The starting design is a nanobody that sits against a loop and neighbouring strands of a DUF736 domain-containing protein from Sphingopyxis.

Target: MIIGTLTGSASHGFSGMIETVAYQAHITLESLPDFGGEDDPDWRILVGNPANEAEIGAGWNRTLAGHPYIEIMIDDPGLPAPLYAHLTQRLPDKRKYSIRWIRGDDGE

Starting nanobody: QVQLQESGGGLVQAGGSLRLSCAASGSTSSIKRMGWYRQAPGKEREFVAGILLSGIAYYADSVKGRFTISRDNDTVYLQMNSLKPEDTAVYYCAAEAPLGGDRRDYVIYWGQGTQVTVSS

Structure prediction before any mutation:
Amino acid sequence: MIIGTLTGSASHGFSGMIETVAYQAHITLESLPDFGGEDDPDWRILVGNPANEAEIGAGWNRTLAGHPYIEIMIDDPGLPAPLYAHLTQRLPDKRKYSIRWIRGDDGE
Amino acid sequence: QVQLQESGGGLVQAGGSLRLSCAASGSTSSIKRMGWYRQAPGKEREFVAGILLSGIAYYADSVKGRFTISRDNDTVYLQMNSLKPEDTAVYYCAAEAPLGGDRRDYVIYWGQGTQVTVSS
């Protein structure tokens, strides 16, 4: 389920909107340099303008069968549970990325 | 600049617990991430745990489920439970902050370390 769109690149970061019926936010992904952990976050996720930003989540660079994507987690007080999503490039525009919501229920 | 001071190390029997603390001082408002590393004699420094400003924590596989990192303002803690002799090391606090106005340039500040010794 696509819940938004980001614009940007791995070298400059991303920004755009998450838009569901109950949750709407403009978010920014800001890169984090290597901190030396094997699974340390590559991105922090911000909401708000630059003068008054709040950090609401993190992101990880992943690969599945040679296909790169970014896994994100948002843990915001306005959410009943952490939101997980994958960011995947939407060709032909190389700077456009879809936010694909990942349901946490593993088919109980 | 940023200064880091570790405390809480010591000698403990296997299966025991310790709680490390790291107080940051100086220009701390720019710190984006803090964490813990360790170095045993004759080995390379290795990552233990990290925590983002939001409180999101992540761990090395070797300590998952046994160690908990937490943050209160400019102080970071490492609760170490079910300690093993293999956890014996000098534990270093680390803080990551942007260098200057370029948000892609980061520097890591290090503490002096605190010794943790786990006896069998």

Numbering runs sequentially along each chain, not by an antibody scheme. The binder's R33, Y37, F47, A94, E96 and I108 gather around F35 in an acidic target loop, while CDR2 lies along the target strand from E55 to A58. All structures and binding outcomes here are predictions, with no measurements behind them. Mutations are always in the binder.

Q: L52 touches target P41, A94 touches target F35, and Y106 touches target L32 and P33. If I introduce L52V, A94I and Y106H, does predicted binding go down?

A: Yes, it drops sharply, and no reliable pose emerges. Three packing surfaces change together, so none can be singled out.

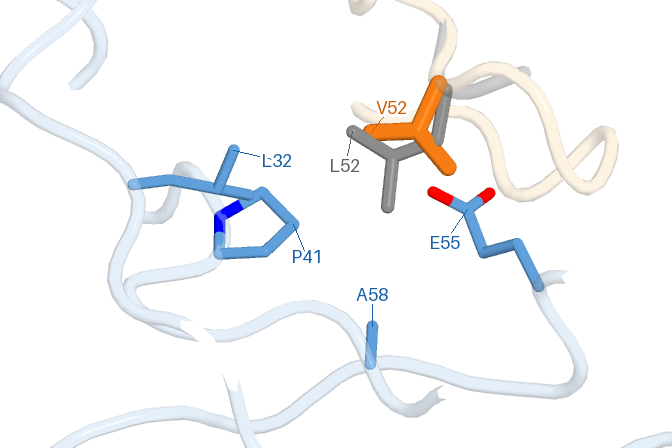
L52V overlaid on the earlier pose near target L32, P41 and E55, with the old side chain gray, the new one orange and the target blue. Each close-up shows one of several predicted models, with close polar atoms joined by dashes; some don't hold up in repeat predictions, and the text doesn't count them.

Q: Y58 rests on target D40 and P41. If Y58F and A94Y, the latter beside target F35, were the only differences from the starting design, would predicted binding remain the same?

A: No, it would decrease greatly, leaving the pose uncertain. Tyrosine may crowd F35, or the hydroxyl lost at 58 may matter.

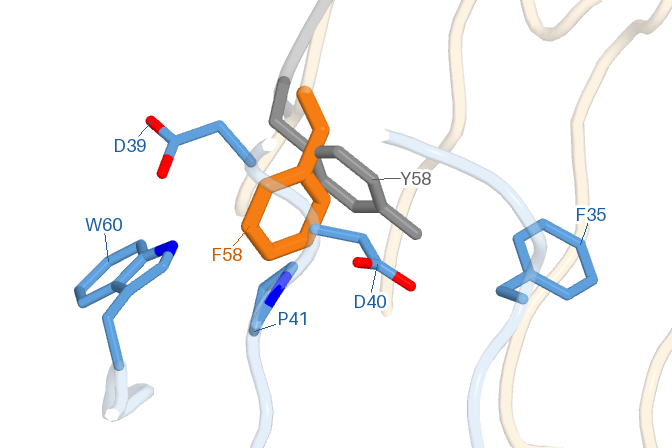
Y58F overlaid on the earlier pose near target D40 and P41.

Q: R33 lies against target L32 and F35 and hydrogen-bonds to the backbone of P33 and P41, while R103 forms a salt bridge with target E30. Do R33Y and R103Y sacrifice predicted binding strength?

A: Yes, a great deal, and no dependable pose remains. Removing two positive charges facing an acidic surface is a plausible cause.

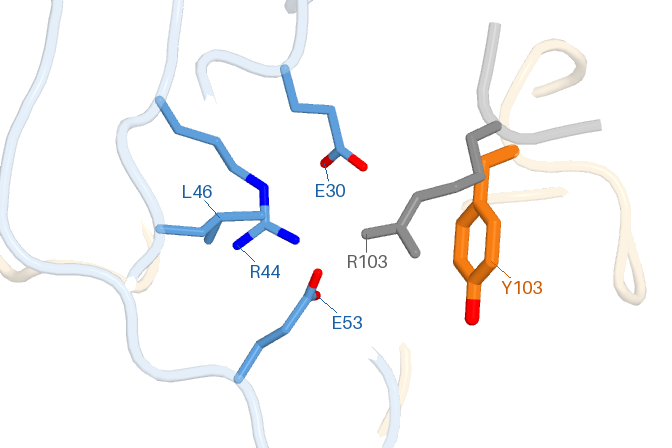
R103Y overlaid on the earlier pose near target E30 and R44.

Q: K32 sits against the like-charged target R44, Y58 against target D40 and P41, and E96 against target P33 and F35. Can K32L, Y58W and E96G be regarded as beneficial for predicted engagement?

A: Yes, highly beneficial, and this becomes the best design so far. The new leucine meets target L32, W58 keeps the packing and hydrogen-bonds to D40, and G96 only grazes F35. Relieved charge repulsion and a broader ring could both help, though their shares are unknown.

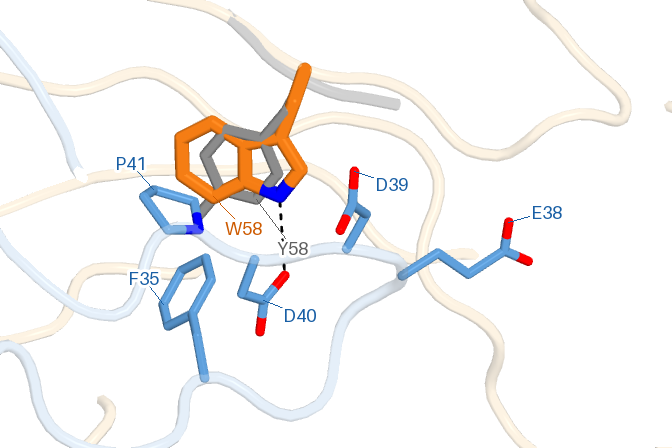
Y58W beside target D39, D40 and P41.

Q: L53 and S54 both hydrogen-bond through their backbones to target E55, and the serine's side chain bonds to it too. If I introduce L53N and S54I, does predicted binding go down?

A: No, it goes up, and both mutations join the best design so far. Those hydrogen bonds disappear and N53 hardly reaches E55, but I54 lies across target E55 and G57, and W58 gains a hydrogen bond to the target's G36 backbone. Better nonpolar coverage of the strand may outweigh the lost bonds.

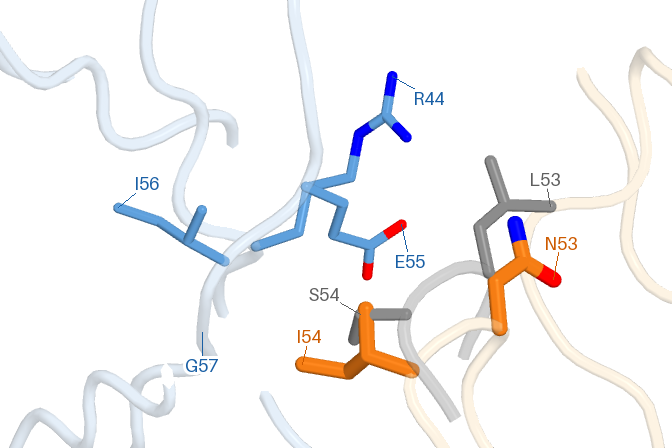
S54I and L53N beside target E55, I56 and G57.

Q: I54 covers target E55 and G57, while R104 has no lasting contact. If I54E and R104H were the only differences from the best design so far, would predicted binding remain the same?

A: No, it would decrease greatly. E54 touches E55 but not G57, and H104 finds no steady partner. Elsewhere, R33 loses a salt bridge to target D40. Placing one glutamate against another is the likeliest problem.

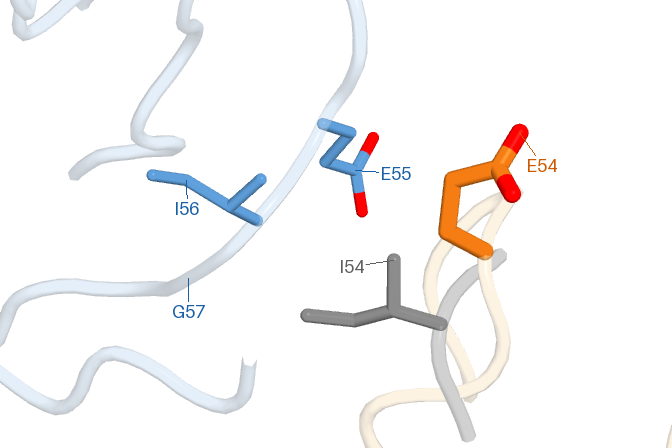
I54E beside target E55, I56 and G57.

Q: The binder's I56 now rests on target W60 and M73, with I54 nearby on E55 and G57. Do I54L and I56Q sacrifice predicted binding strength?

A: Yes, severely, with no trustworthy pose. Leucine stays hydrophobic, so suspicion falls on the polar glutamine facing a greasy patch.

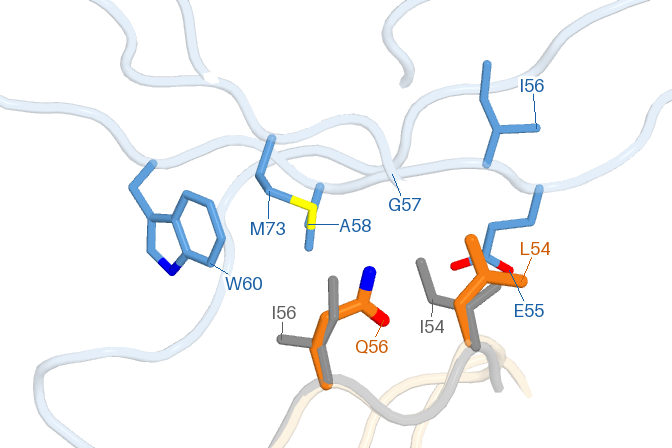
I56Q and I54L overlaid on the earlier pose near target E55, G57, W60 and M73.

Q: With I54 on the target's E55 strand and R103 paired with target E30, can I54W and R103V be regarded as beneficial for predicted engagement?

A: No, they are strongly detrimental, and the pose is unresolved. Tryptophan may be too bulky for the strand, and valine cannot form a salt bridge.

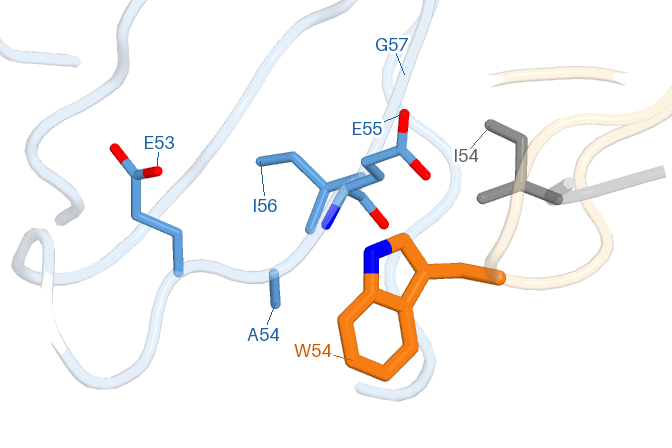
I54W beside target E55, I56 and G57.

Q: N53 grazes target E55, and R104 has no steady partner. W58 bonds to the target's G36 backbone and covers D39, D40 and P41. If I introduce N53L, W58Y and R104G, does predicted binding go down?

A: Yes, it drops steeply, and no convincing pose is found. W58 has the most contact to lose, though it does not change alone.

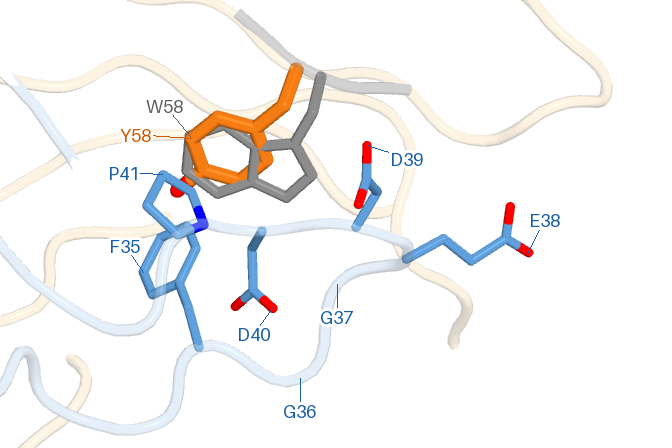
W58Y beside the target loop from F35 to P41.

Q: R103 pairs with target E30 but lies near target R44, while R104 makes no regular contact. If R103S and R104E were the only differences, would predicted binding remain the same?

A: No, it would decrease. Neither new residue holds on to the target. The lost salt bridge and a more negative CDR3 could each contribute.

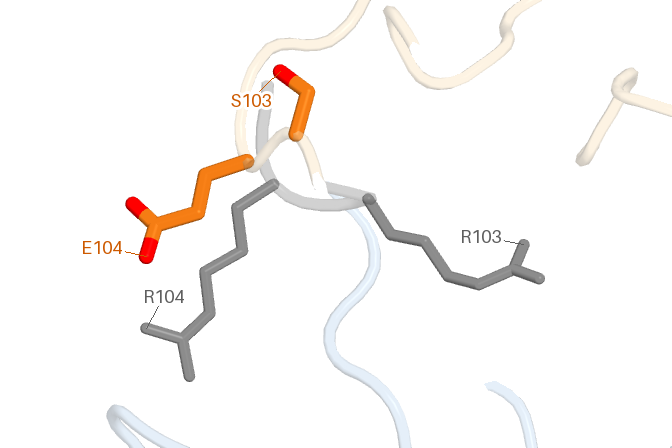
R103S and R104E, with the old binder overlaid on the new pose and no target residue close enough to draw.

Q: A94 touches target F35, R103 pairs with target E30, and Y106 rests on target P33. Do A94D, R103V and Y106K sacrifice predicted binding strength?

A: Yes, strength is sacrificed, and the pose shifts. V103 reaches P33, while K106 lies along P33 to F35 and bonds to the D34 backbone. However, D94 and the binder's F47 both let go of F35. An acid probably suits that aromatic ring poorly.

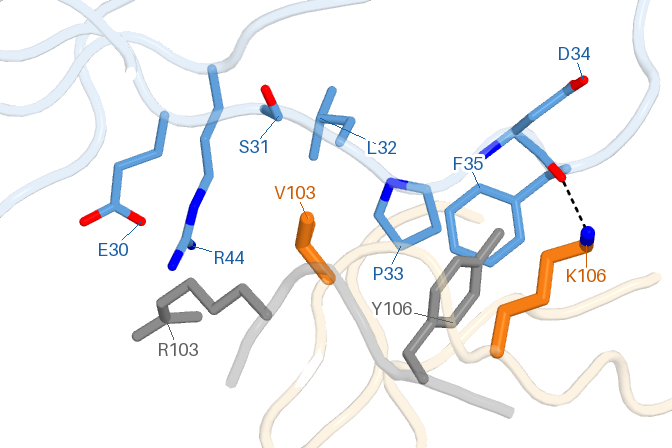
Y106K and R103V near target E30, P33, D34 and F35.

Q: W58 spans target D39 to P41 and bonds to the G36 backbone. Can W58Y alone be regarded as beneficial for predicted engagement?

A: No, it is very detrimental. Tyrosine keeps D40 and P41 but loses D39 and the G36 bond, and the binder's K64 loses a salt bridge to D39. This isolates position 58, where the indole's breadth and NH donor appear to fit the loop better.

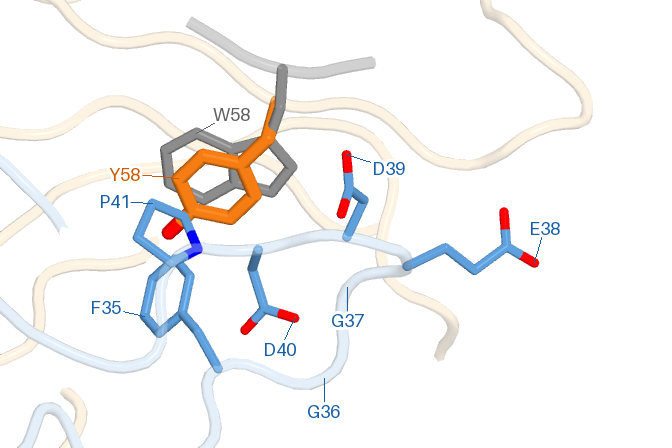
W58Y beside target G36, D39, D40 and P41.

Q: The binder's G35 only brushes target F35, and L52 touches target P41. If I introduce G35N and L52Y, does predicted binding go down?

A: Yes, it drops heavily, without a credible pose. Both side chains grow, so crowding of the target loop is a reasonable guess.

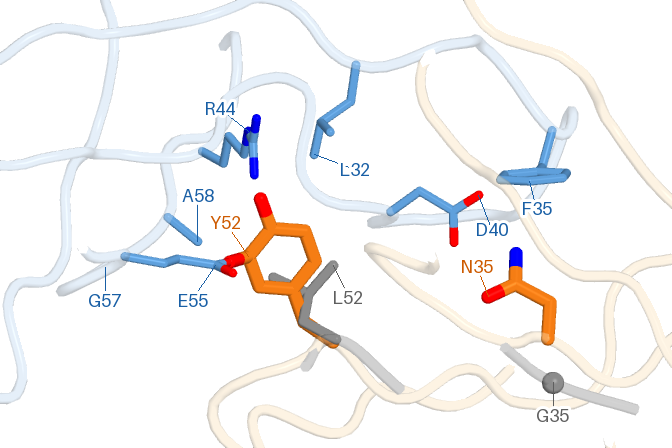
L52Y and G35N near target L32, F35 and D40.

Q: I54 lies on target E55 and G57. If I54E were the only difference from the best design so far, would predicted binding remain the same?

A: No, it would decrease greatly, and the pose would be in doubt. The glutamate does harm without R104H, consistent with repulsion from E55 and lost nonpolar packing.

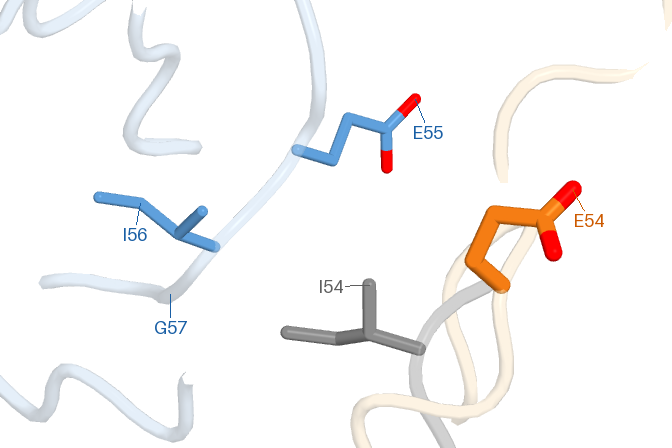
I54E alone, beside target E55, I56 and G57.

Q: Starting from I54 on target E55 and G57, and Y106 on target P33, do I54L and Y106Q sacrifice predicted binding strength?

A: No, strength is roughly preserved, and the best design so far stays unchanged. L54 contacts target E55 and I56, with a backbone hydrogen bond to E55. Q106 keeps P33 and bonds to the target's D34 backbone. Leucine seems tolerable, which points further toward I56Q in the earlier pairing.

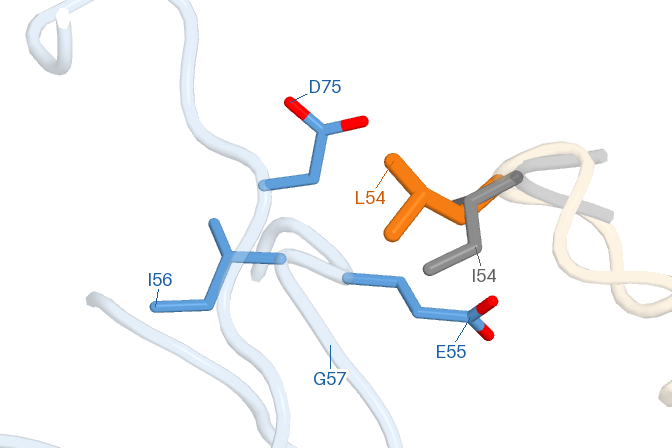
I54L beside target E55, I56 and G57.

Q: R33 touches target L32 and F35, bonds to the P33 and P41 backbone, and pairs with D40. G50 skims target F35. Can R33W and G50R be regarded as beneficial for predicted engagement?

A: No, they are deeply detrimental, and no pose can be trusted. Tryptophan likely cannot reproduce those polar contacts, and arginine may not fit where glycine sat.

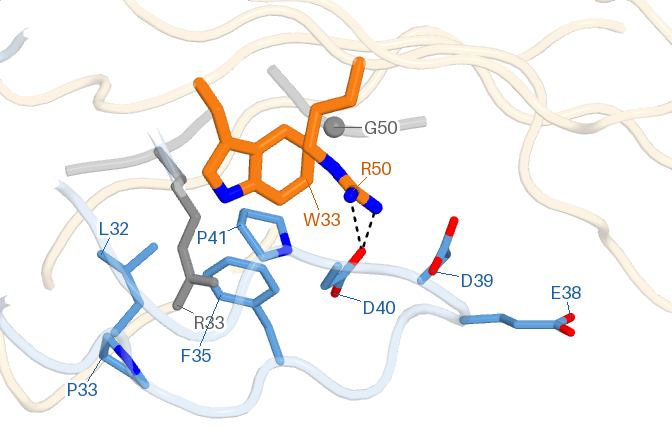
R33W and G50R near target P33, F35, D40 and P41.

Q: R33 reaches the target's L32, F35, D40 and the backbone of P33 and P41. If I introduce R33K alone, does predicted binding go down?

A: No, it goes up greatly, making this the best design so far. Lysine keeps the backbone bonds and salt bridge and adds packing on P41, while the binder's L32 gains target P33 and R44. Its smaller charged tip may fit the loop more snugly, although these modest contact changes do not fully explain so large a gain.

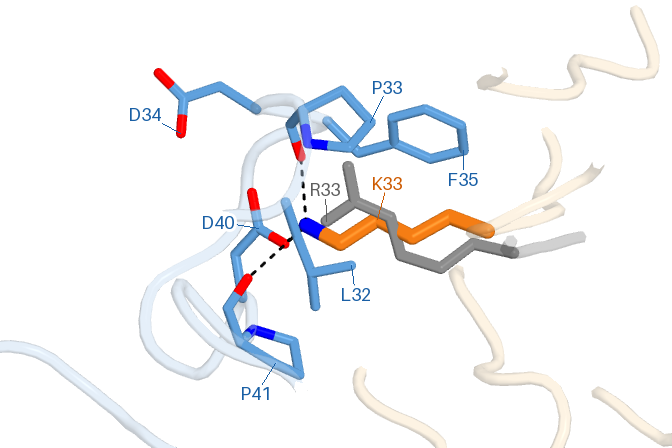
R33K beside target L32, P33, F35, D40 and P41.

That design is the best overall. It carries K32L, R33K, L53N, S54I, Y58W and E96G, has a confidently modelled interface, and is predicted to bind far better than the start.

Final nanobody: QVQLQESGGGLVQAGGSLRLSCAASGSTSSILKMGWYRQAPGKEREFVAGILNIGIAWYADSVKGRFTISRDNDTVYLQMNSLKPEDTAVYYCAAGAPLGGDRRDYVIYWGQGTQVTVSS

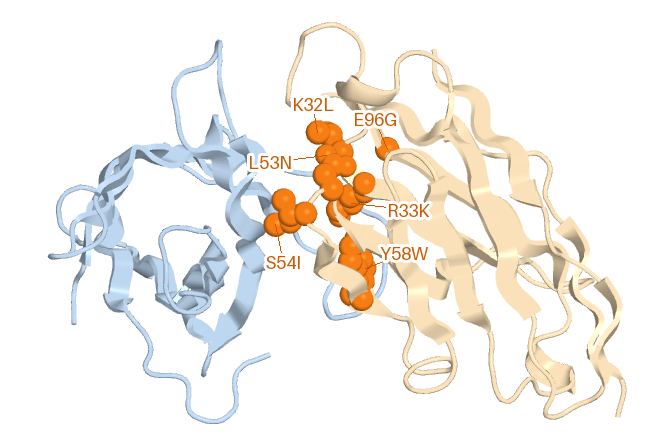
The final complex, with the target pale blue, the binder pale orange and side chains that differ from the start as orange spheres.

So what does this target want? The predictions favor a binder that grips the loop from L32 to P41. The clearest preferences, each tested singly, are lysine over arginine at binder position 33, bonding to the loop's backbone and D40, and tryptophan over tyrosine at 58, covering D39 to P41. The binder's Y37, F47, A94 and I108 form a largely hydrophobic seat for target F35.

Along the target strands, the predictions favor a medium-sized aliphatic residue at binder position 54 and disfavor glutamate there. Evidence from combined mutations also supports leucine at 32 and 52, isoleucine at 56 against target W60 and M73, and arginine at 103 opposite target E30. Position 106 seems more forgiving. The things to avoid appear to be aromatics at 33, added bulk at 35, 50 or 94, and new acids facing this already acidic surface.